Binder design against a DUF721 domain-containing protein

The target is a DUF721 domain-containing protein from a Gemmatimonadota bacterium, possibly a single domain of it.

Target sequence: MEEYGVLERVEQLGVLQEWPDIVGDSLSQVTKVRGIDNKTLLIEVRSSAWMMELNMLKNDVLDRVNERFEDIIFERIVFVLAETT

The starting design is a helical minibinder of 92 residues: MSEEERQRLIRELIPRFREEVRERVRARLELSEEMRAELERLVEKNARRLQRFLDLAGFLMSEEEMREHVRDRAEFEANFIVRHLRRMAAQQ

Folding the sequences together gives this model.
């Protein structure tokens, strides 16, 4: 077991479980964790208004997620708008 | 809605944001004087951010959408502030 890699992976997976608590119930209804890849947290957003504001707050949101775990477990957060017809 | 109607709505909603954040935080924490000062700093900072967002993008939203967004933004902010203040208190 690589101590640094396994611990970081466990913490990253914890974000999937804790996302609603981090962002609140209402925002969790229009966002979800789409994936985690190479320290990038990918969030799908189903609201145009939230897409715009979250991008304006991007670095702050990233800092808040990392502070939750008292370590820098993500280097980037990316918001993607859910596809609509 | 007209630009005048939108600006009146924003002027109504920003104080509501401030109060809702305060109420949500006070419901979850006993606040020391230091924590109250930090709460007010964060409320002010994020009310200004929200106002800039609404000024920039509010024309894309109906009144109902704007009211809902502000309420949800307050919930998002309060969740962060509670965790932040708990961490601040633990570091005494």
């Amino acid at each position: 077991m690589e101590e640094y890699g396994v611990l970081e992976r466990v913490e990253q997976l914890g974000v999937l479980q804790e996302w609603p608590d981090i962002v609140g119930d209402s925002l969790s209804q229009v966002t979800k964790v789409r994936g985690i890849d190479n320290k990038t947290l990918l969030i799908e957003v189903r609201s145009s208004a939230w897409m715009m504001e979250l991008n304006m707050l991007k670095n702050d949101v990233l800092d808040r997620v990392n502070e939750r775990f008292e370590d820098i477990i993500f280097e980037r957060i990316v918001f993607v708008l859910a596809e609509t017809t | 809605m007209s630009e005048e109607e939108r600006q009146r709505l924003i002027r109504e909603l920003i104080p509501r944001f401030r109060e809702e954040v305060r109420e949500r935080v006070r419901a979850r924490l006993e606040l020391s004087e230091e924590m109250r000062a930090e709460l007010e700093r964060l409320v002010e900072k994020n009310a200004r951010r929200l106002q800039r967002f609404l000024d920039l993008a509010g024309f894309l939203m109906s009144e109902e959408e704007m009211r809902e967004h502000v309420r949800d933004r307050a919930e998002f902010e309060a969740n962060f502030i509670v965790r932040h203040l708990r961490r601040m208190a633990a570091q005494q």

The site is almost entirely helical, comprising target residues Asp21 to Leu27 and much of the stretch from Ala49 to Arg68. The binder faces it with its second and third helices. All structures and changes in binding described here are computational predictions, not observations. Each mutant is compared with the parent, the best design at that point.

1. Q: Binder Asn79, in helix 3, only grazes target Asp21, Val23 and Gly24. What does N79Y do? A: The mutant scores far below the parent. The tyrosine packs on target Asp21 and hydrogen-bonds to its backbone, but binder Arg83 loses its own bond to that backbone, and binder Glu75 leaves target Gly24. The large ring probably crowds this edge of the site.

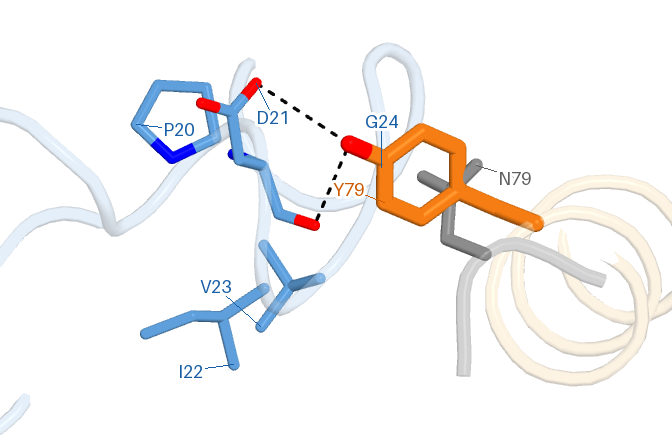
N79Y beside target Pro20 to Gly24, with the old side chain gray, the new one orange and target residues blue. The close-ups each come from a single predicted structure, whose polar contacts are dashed; some don't hold up in repeat predictions, and the text doesn't count them.

2. Q: Binder Asp72, in helix 3, hydrogen-bonds to target Ser26 and packs against Ser26 and Trp50. How does D72A fare? A: It scores above the parent and is carried forward. Alanine gives up the hydrogen bond but keeps both packing contacts, and binder Glu75 gains contact with target Asp25. Partly burying a carboxylate beside tryptophan may cost more than the bond repays.

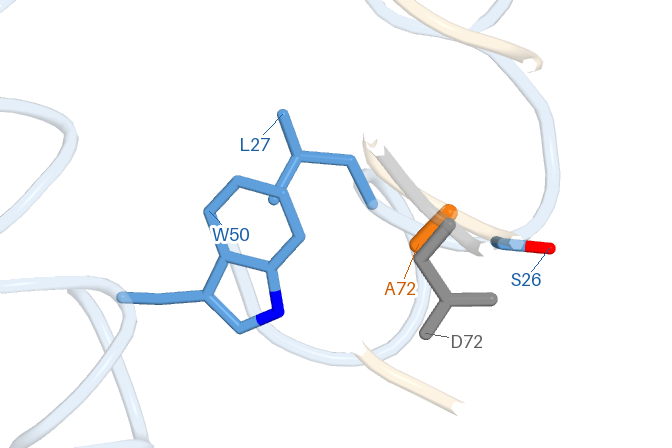
D72A with target Ser26, Leu27 and Trp50.

3. Q: Binder Asn46, in helix 2, has no steady target contact, while Phe80, in helix 3, lies on target Arg64. What comes of N46M/F80W? A: The pair scores above the parent, and both replacements stay. Met46 merely brushes target Arg64, while Trp80 keeps the packing there and adds a hydrogen bond to target Glu67. Binder Arg73 and Arg83 also gain packing on target Glu53 and Arg68, respectively. An indole suits this spot, offering a broad face to arginine and an NH to glutamate, though neither replacement is tested alone.

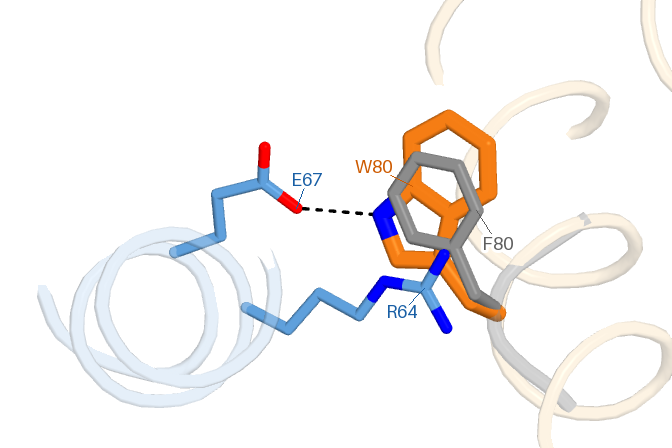
F80W with target Arg64 and Glu67.

4. Q: Binder Met61, in a loop, touches target Ala49, and binder Ala72 touches target Trp50. In helix 3, Arg73 packs on target Trp50, Glu53 and Leu57 and forms a salt bridge with Glu53, while Glu77 forms one with target Arg64. What is the effect of M61I/A72S/R73E/E77K? A: The mutant scores far below the parent, and no reliable binding pose emerges. The two charge reversals would set glutamate against target Glu53 and lysine against target Arg64. Repulsion is the likely cause, although the other replacements may contribute.

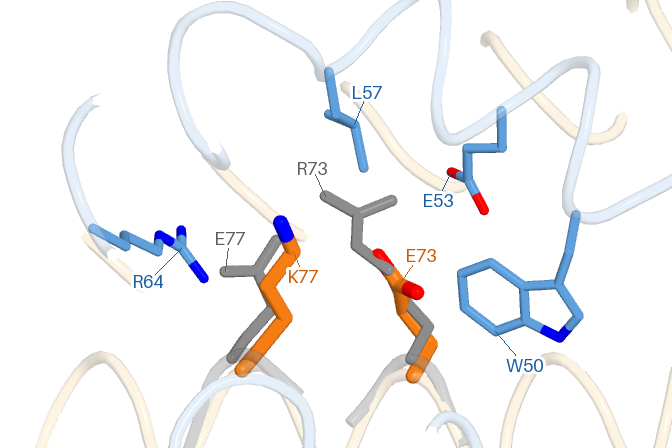
R73E/E77K laid onto the parent's pose, with target Trp50, Glu53, Leu57 and Arg64.

5. Q: Binder Phe76, in helix 3, sits among target Val23, Leu27, Val61 and Arg64. How does F76W compare? A: It scores below the parent. Tryptophan reaches target Leu57 but loses Leu27. Elsewhere, binder His69, Asn79 and Arg83 lose contacts with target Ala49, Asp21 and Arg68, respectively. Losses so spread out suggest that the larger ring fits this mostly nonpolar pocket poorly and shifts the helix.

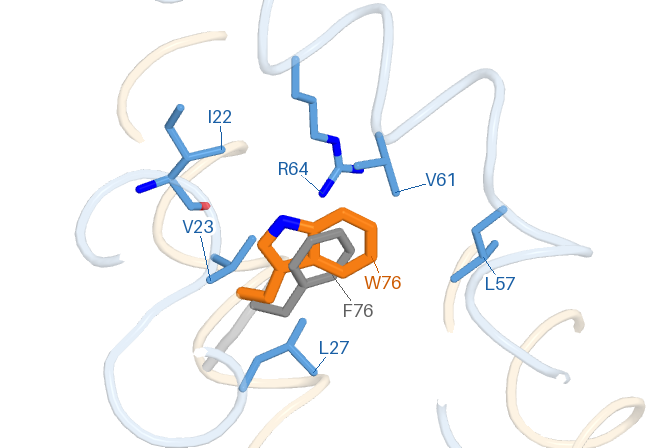
F76W among target Ile22, Val23, Leu27, Leu57, Val61 and Arg64.

6. Q: Binder Arg73 and Glu77 pair with target Glu53 and Arg64. What happens when R73L/E77A makes both neutral? A: The result scores far below the parent, with no dependable placement on the target. No charge is reversed here, so the loss of the salt bridges, perhaps along with the arginine's packing, seems sufficient. Which position matters more remains open.

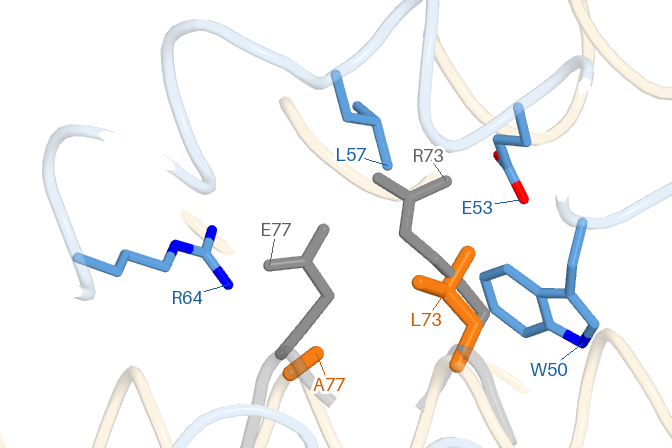
R73L/E77A laid onto the parent's pose, with target Trp50, Glu53, Leu57 and Arg64.

7. Q: Binder Glu64, in helix 3, makes no lasting contact with the target. What does E64D change? A: It scores about level with the parent, which is retained. Aspartate keeps the charge and makes no contact either, so the interface presumably feels little difference.

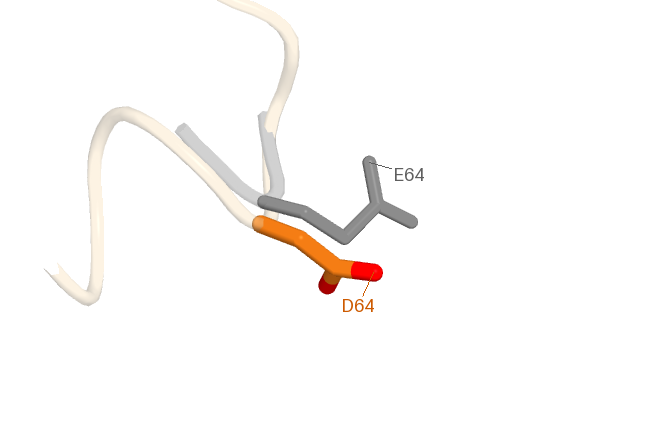
E64D, with no target residue near enough to be drawn.

8. Q: Binder Leu56, in helix 2, lightly touches target Met56. Where does L56F land? A: The mutant scores roughly even with the parent and is not kept. The ring packs on target Met52 instead. Aromatic rings often pair well with methionine, but this contact appears to add little.

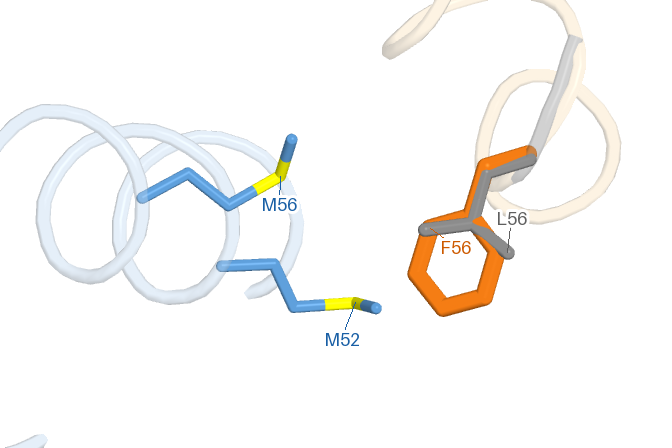
L56F with target Met52 and Met56.

9. Q: Binder Phe53, in helix 2, covers target Ala49, Met52, Glu53 and Met56. Binder Ala72 meets target Trp50, and binder Arg73 pairs with target Glu53. Binder Glu75, in helix 3, packs on target Gly24 and Asp25 and hydrogen-bonds to the Asp25 and Ser26 backbone and the Ser26 side chain. What follows from F53L/A72Q/R73I/E75P? A: This mutant scores far below the parent, and its pose is too uncertain to read. It removes an aromatic surface, a salt bridge and the glutamate's hydrogen bonds, and it puts proline into a helix. Any of these could be responsible.

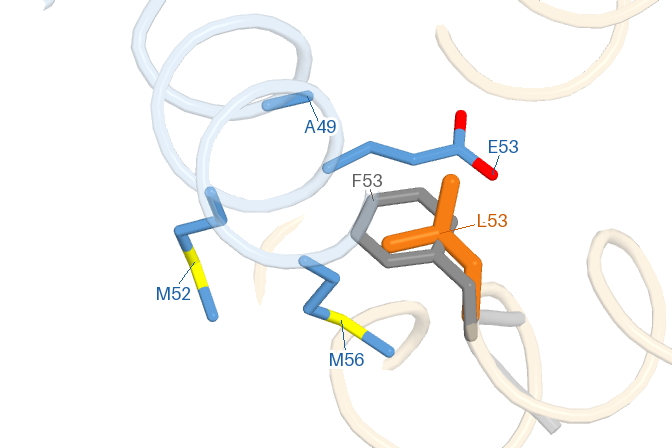
F53L laid onto the parent's pose, with target Ala49, Met52, Glu53 and Met56.

10. Q: Binder Met46 skims target Arg64, and binder Ala72 rests on target Trp50. Binder Gly58, in helix 2, and Met66, in helix 3, have no steady contacts. How does M46Q/G58A/M66L/A72E do? A: It scores below the parent. Gln46 grazes target Asp60 and Arg64, while Ala58 and Leu66 stay clear. Glu72 packs on target Ser26 and Trp50 and hydrogen-bonds to Trp50. Despite some added packing elsewhere, binder His69 loses its bond to Trp50, and binder Arg73 loses packing on target Glu53 and Leu57. As with Asp72, an acid here may be a burden, though its effect is not isolated.

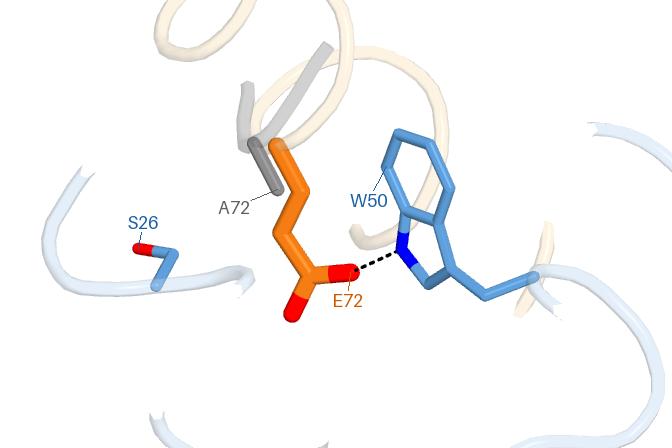
A72E with target Ser26 and Trp50.

11. Q: Binder Ala72 contacts target Trp50, and binder Phe76 occupies the pocket by target Val23, Leu27 and Val61. Binder Glu77 and Trp80 both engage target Arg64, with Trp80 also bonded to target Glu67. What does A72Q/F76Y/E77Y/W80Q yield? A: The mutant scores far below the parent, without a trustworthy pose. Target Arg64 would lose both its charge partner and the indole, and a hydroxyl would enter a largely nonpolar pocket. These plausible costs cannot be separated.

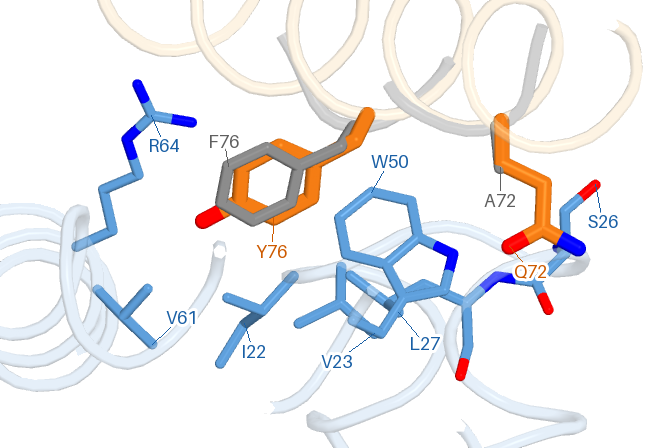
F76Y/A72Q laid onto the parent's pose, with target Ile22, Val23, Ser26, Leu27, Trp50, Val61 and Arg64.

12. Q: In the current parent, binder Asn79 hydrogen-bonds to the backbone of target Asp21, and binder Trp80 spans target Arg64 and Glu67. What about N79D/W80R? A: The pair scores far below the parent, and the model cannot place it with confidence. Aspartate would approach target Asp21 and arginine would approach target Arg64, so like charges may repel at both positions. Losing the indole probably hurts too.

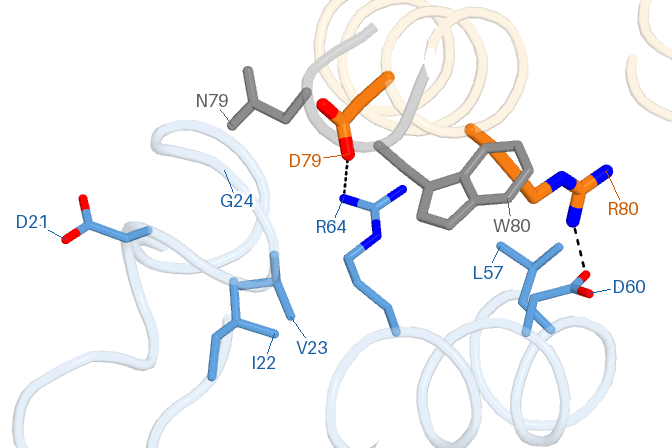
N79D/W80R with target Asp21 to Gly24, Leu57, Asp60 and Arg64.

13. Q: Binder Phe76 packs against target Val23, Leu27, Val61 and Arg64. What is the result of F76V? A: This single replacement scores far below the parent and leaves no convincing pose. Valine is nonpolar but probably too short to fill the pocket, and it is less suited to a helix. Together with F76W, this suggests a close fit for phenylalanine.

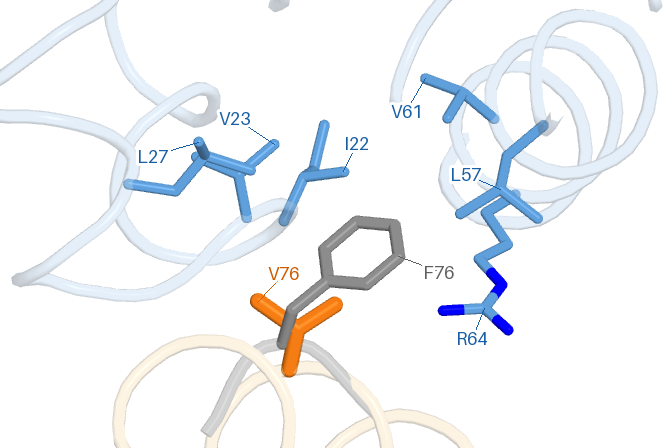
F76V among target Ile22, Val23, Leu27, Leu57, Val61 and Arg64.

14. Q: Binder Glu75 lies against target Gly24 and Asp25 and bonds to Asp25 and Ser26. Binder Arg83, in helix 3, bonds to the target Asp21 backbone and packs on target Arg68 despite their like charges. How does E75D/R83Y perform? A: It scores below the parent. Asp75 keeps the backbone bonds but loses the Ser26 side-chain bond and the Asp25 packing. Tyr83 leaves Asp21, packs on target Glu67 and Arg68, and bonds to the Glu67 backbone. The lost contacts apparently outweigh the new ones and the relief of like charges, but either replacement could be the cause.

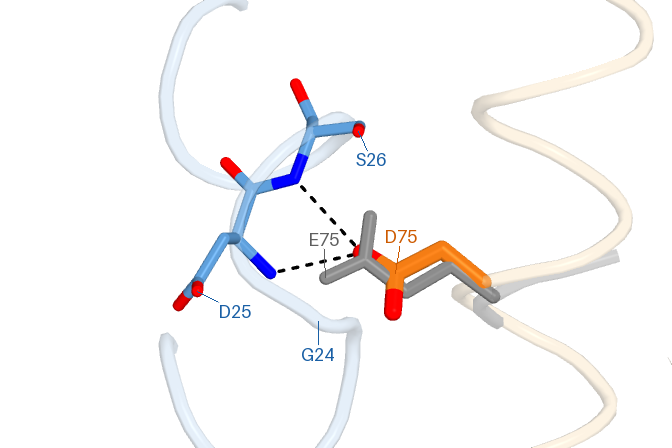
E75D with target Gly24, Asp25 and Ser26.

15. Q: In helix 2, binder Leu50 and Leu56 graze target Glu53 and Met56, respectively. Binder Met61 packs on target Ala49, and binder Arg83 reaches target Asp21 and Arg68. What does L50I/L56Y/M61K/R83A bring? A: The mutant scores below the parent. Ile50 still grazes Glu53, but Tyr56, Lys61 and Ala83 make no steady contacts, and binder Ala57 comes off target Met52. Thinner contact at both ends of the interface is the likely explanation.

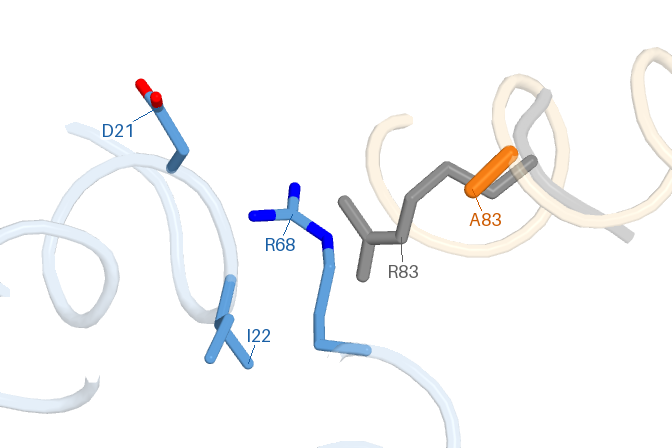
R83A with target Asp21, Ile22 and Arg68.

16. Q: Binder Leu50 just reaches target Glu53, and binder Asn79 bonds to the target Asp21 backbone. Binder Glu64 and Arg71, both in helix 3, have no steady contacts. How does L50F/E64D/R71H/N79I turn out? A: It scores above the parent, and all four replacements are kept. Phe50 only grazes target Glu53, Ile79 lightly touches target Asp21 to Gly24, and Asp64 and His71 stay clear. Binder Leu56, Ala72 and Phe76 gain packing on target Met56, Leu27 and Leu57, respectively. Binder Phe53 loses target Ala49, and binder His69 loses its bond to target Trp50 and packing on Glu53. A subtle reseating may improve nonpolar packing, but the new side chains' own contacts do not explain the gain. E64D alone made little difference.

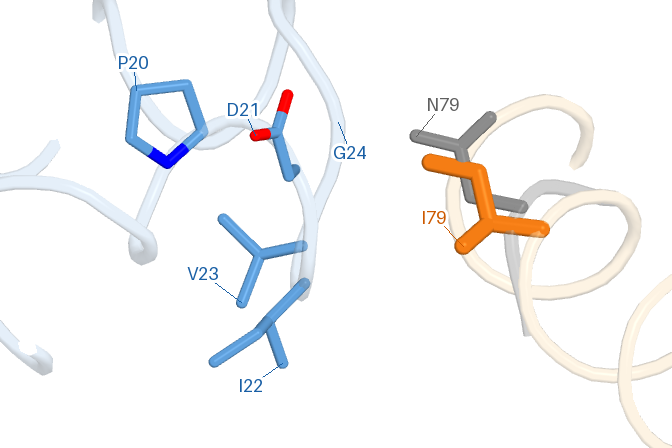
N79I beside target Pro20 to Gly24.

The best design is mutant 16, which carries N46M/L50F/E64D/R71H/D72A/N79I/F80W. It scores far above the starting design and has a confidently predicted interface.

Final sequence: MSEEERQRLIRELIPRFREEVRERVRARLELSEEMRAELERLVEKMARRFQRFLDLAGFLMSEDEMREHVHARAEFEAIWIVRHLRRMAAQQ

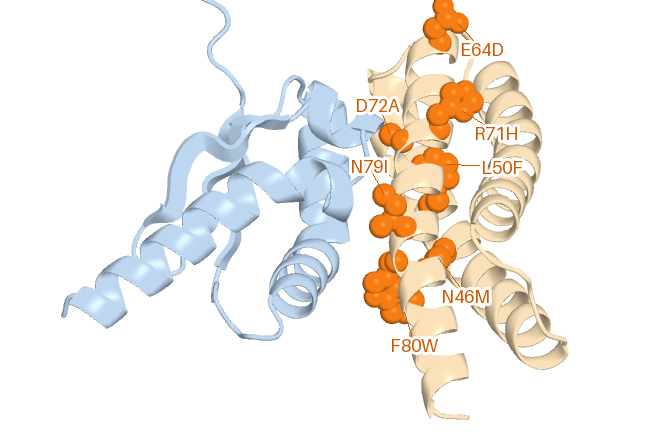
The whole final complex, with the target pale blue, the binder pale orange and side chains that differ from the start as orange spheres.

The predictions favor a binder whose third helix carries most of the interface. Binder position 76 wants phenylalanine in the pocket of target Val23, Leu27, Leu57 and Val61, where tryptophan does worse and valine far worse. At binder position 72, a small nonpolar alanine beats aspartate beside target Trp50. Binder Arg73 and Glu77 supply charges opposite to target Glu53 and Arg64, and binder Trp80 lies over Arg64 while bonding to target Glu67. Binder Glu75 bonds to target Asp25 and Ser26, and nonpolar helix 2 residues, notably Phe53, cover target Met52 and Met56. Support for these side chains, other than at 72 and 76, comes from combined replacements. Binder Arg49 and Arg87 form salt bridges with target Asp60 and Glu67, and binder His69 contacts target Ala49, Trp50 and Glu53, but none of the three is varied.

The predictions argue against tyrosine at binder position 79 and against neutralizing or reversing the 73 and 77 pair. More tentatively, they disfavor proline in helix 3, replacing binder Arg83, and new like charges facing target Asp21 or Arg64. An added hydrogen bond is not expected to strengthen binding if it displaces the contacts around it.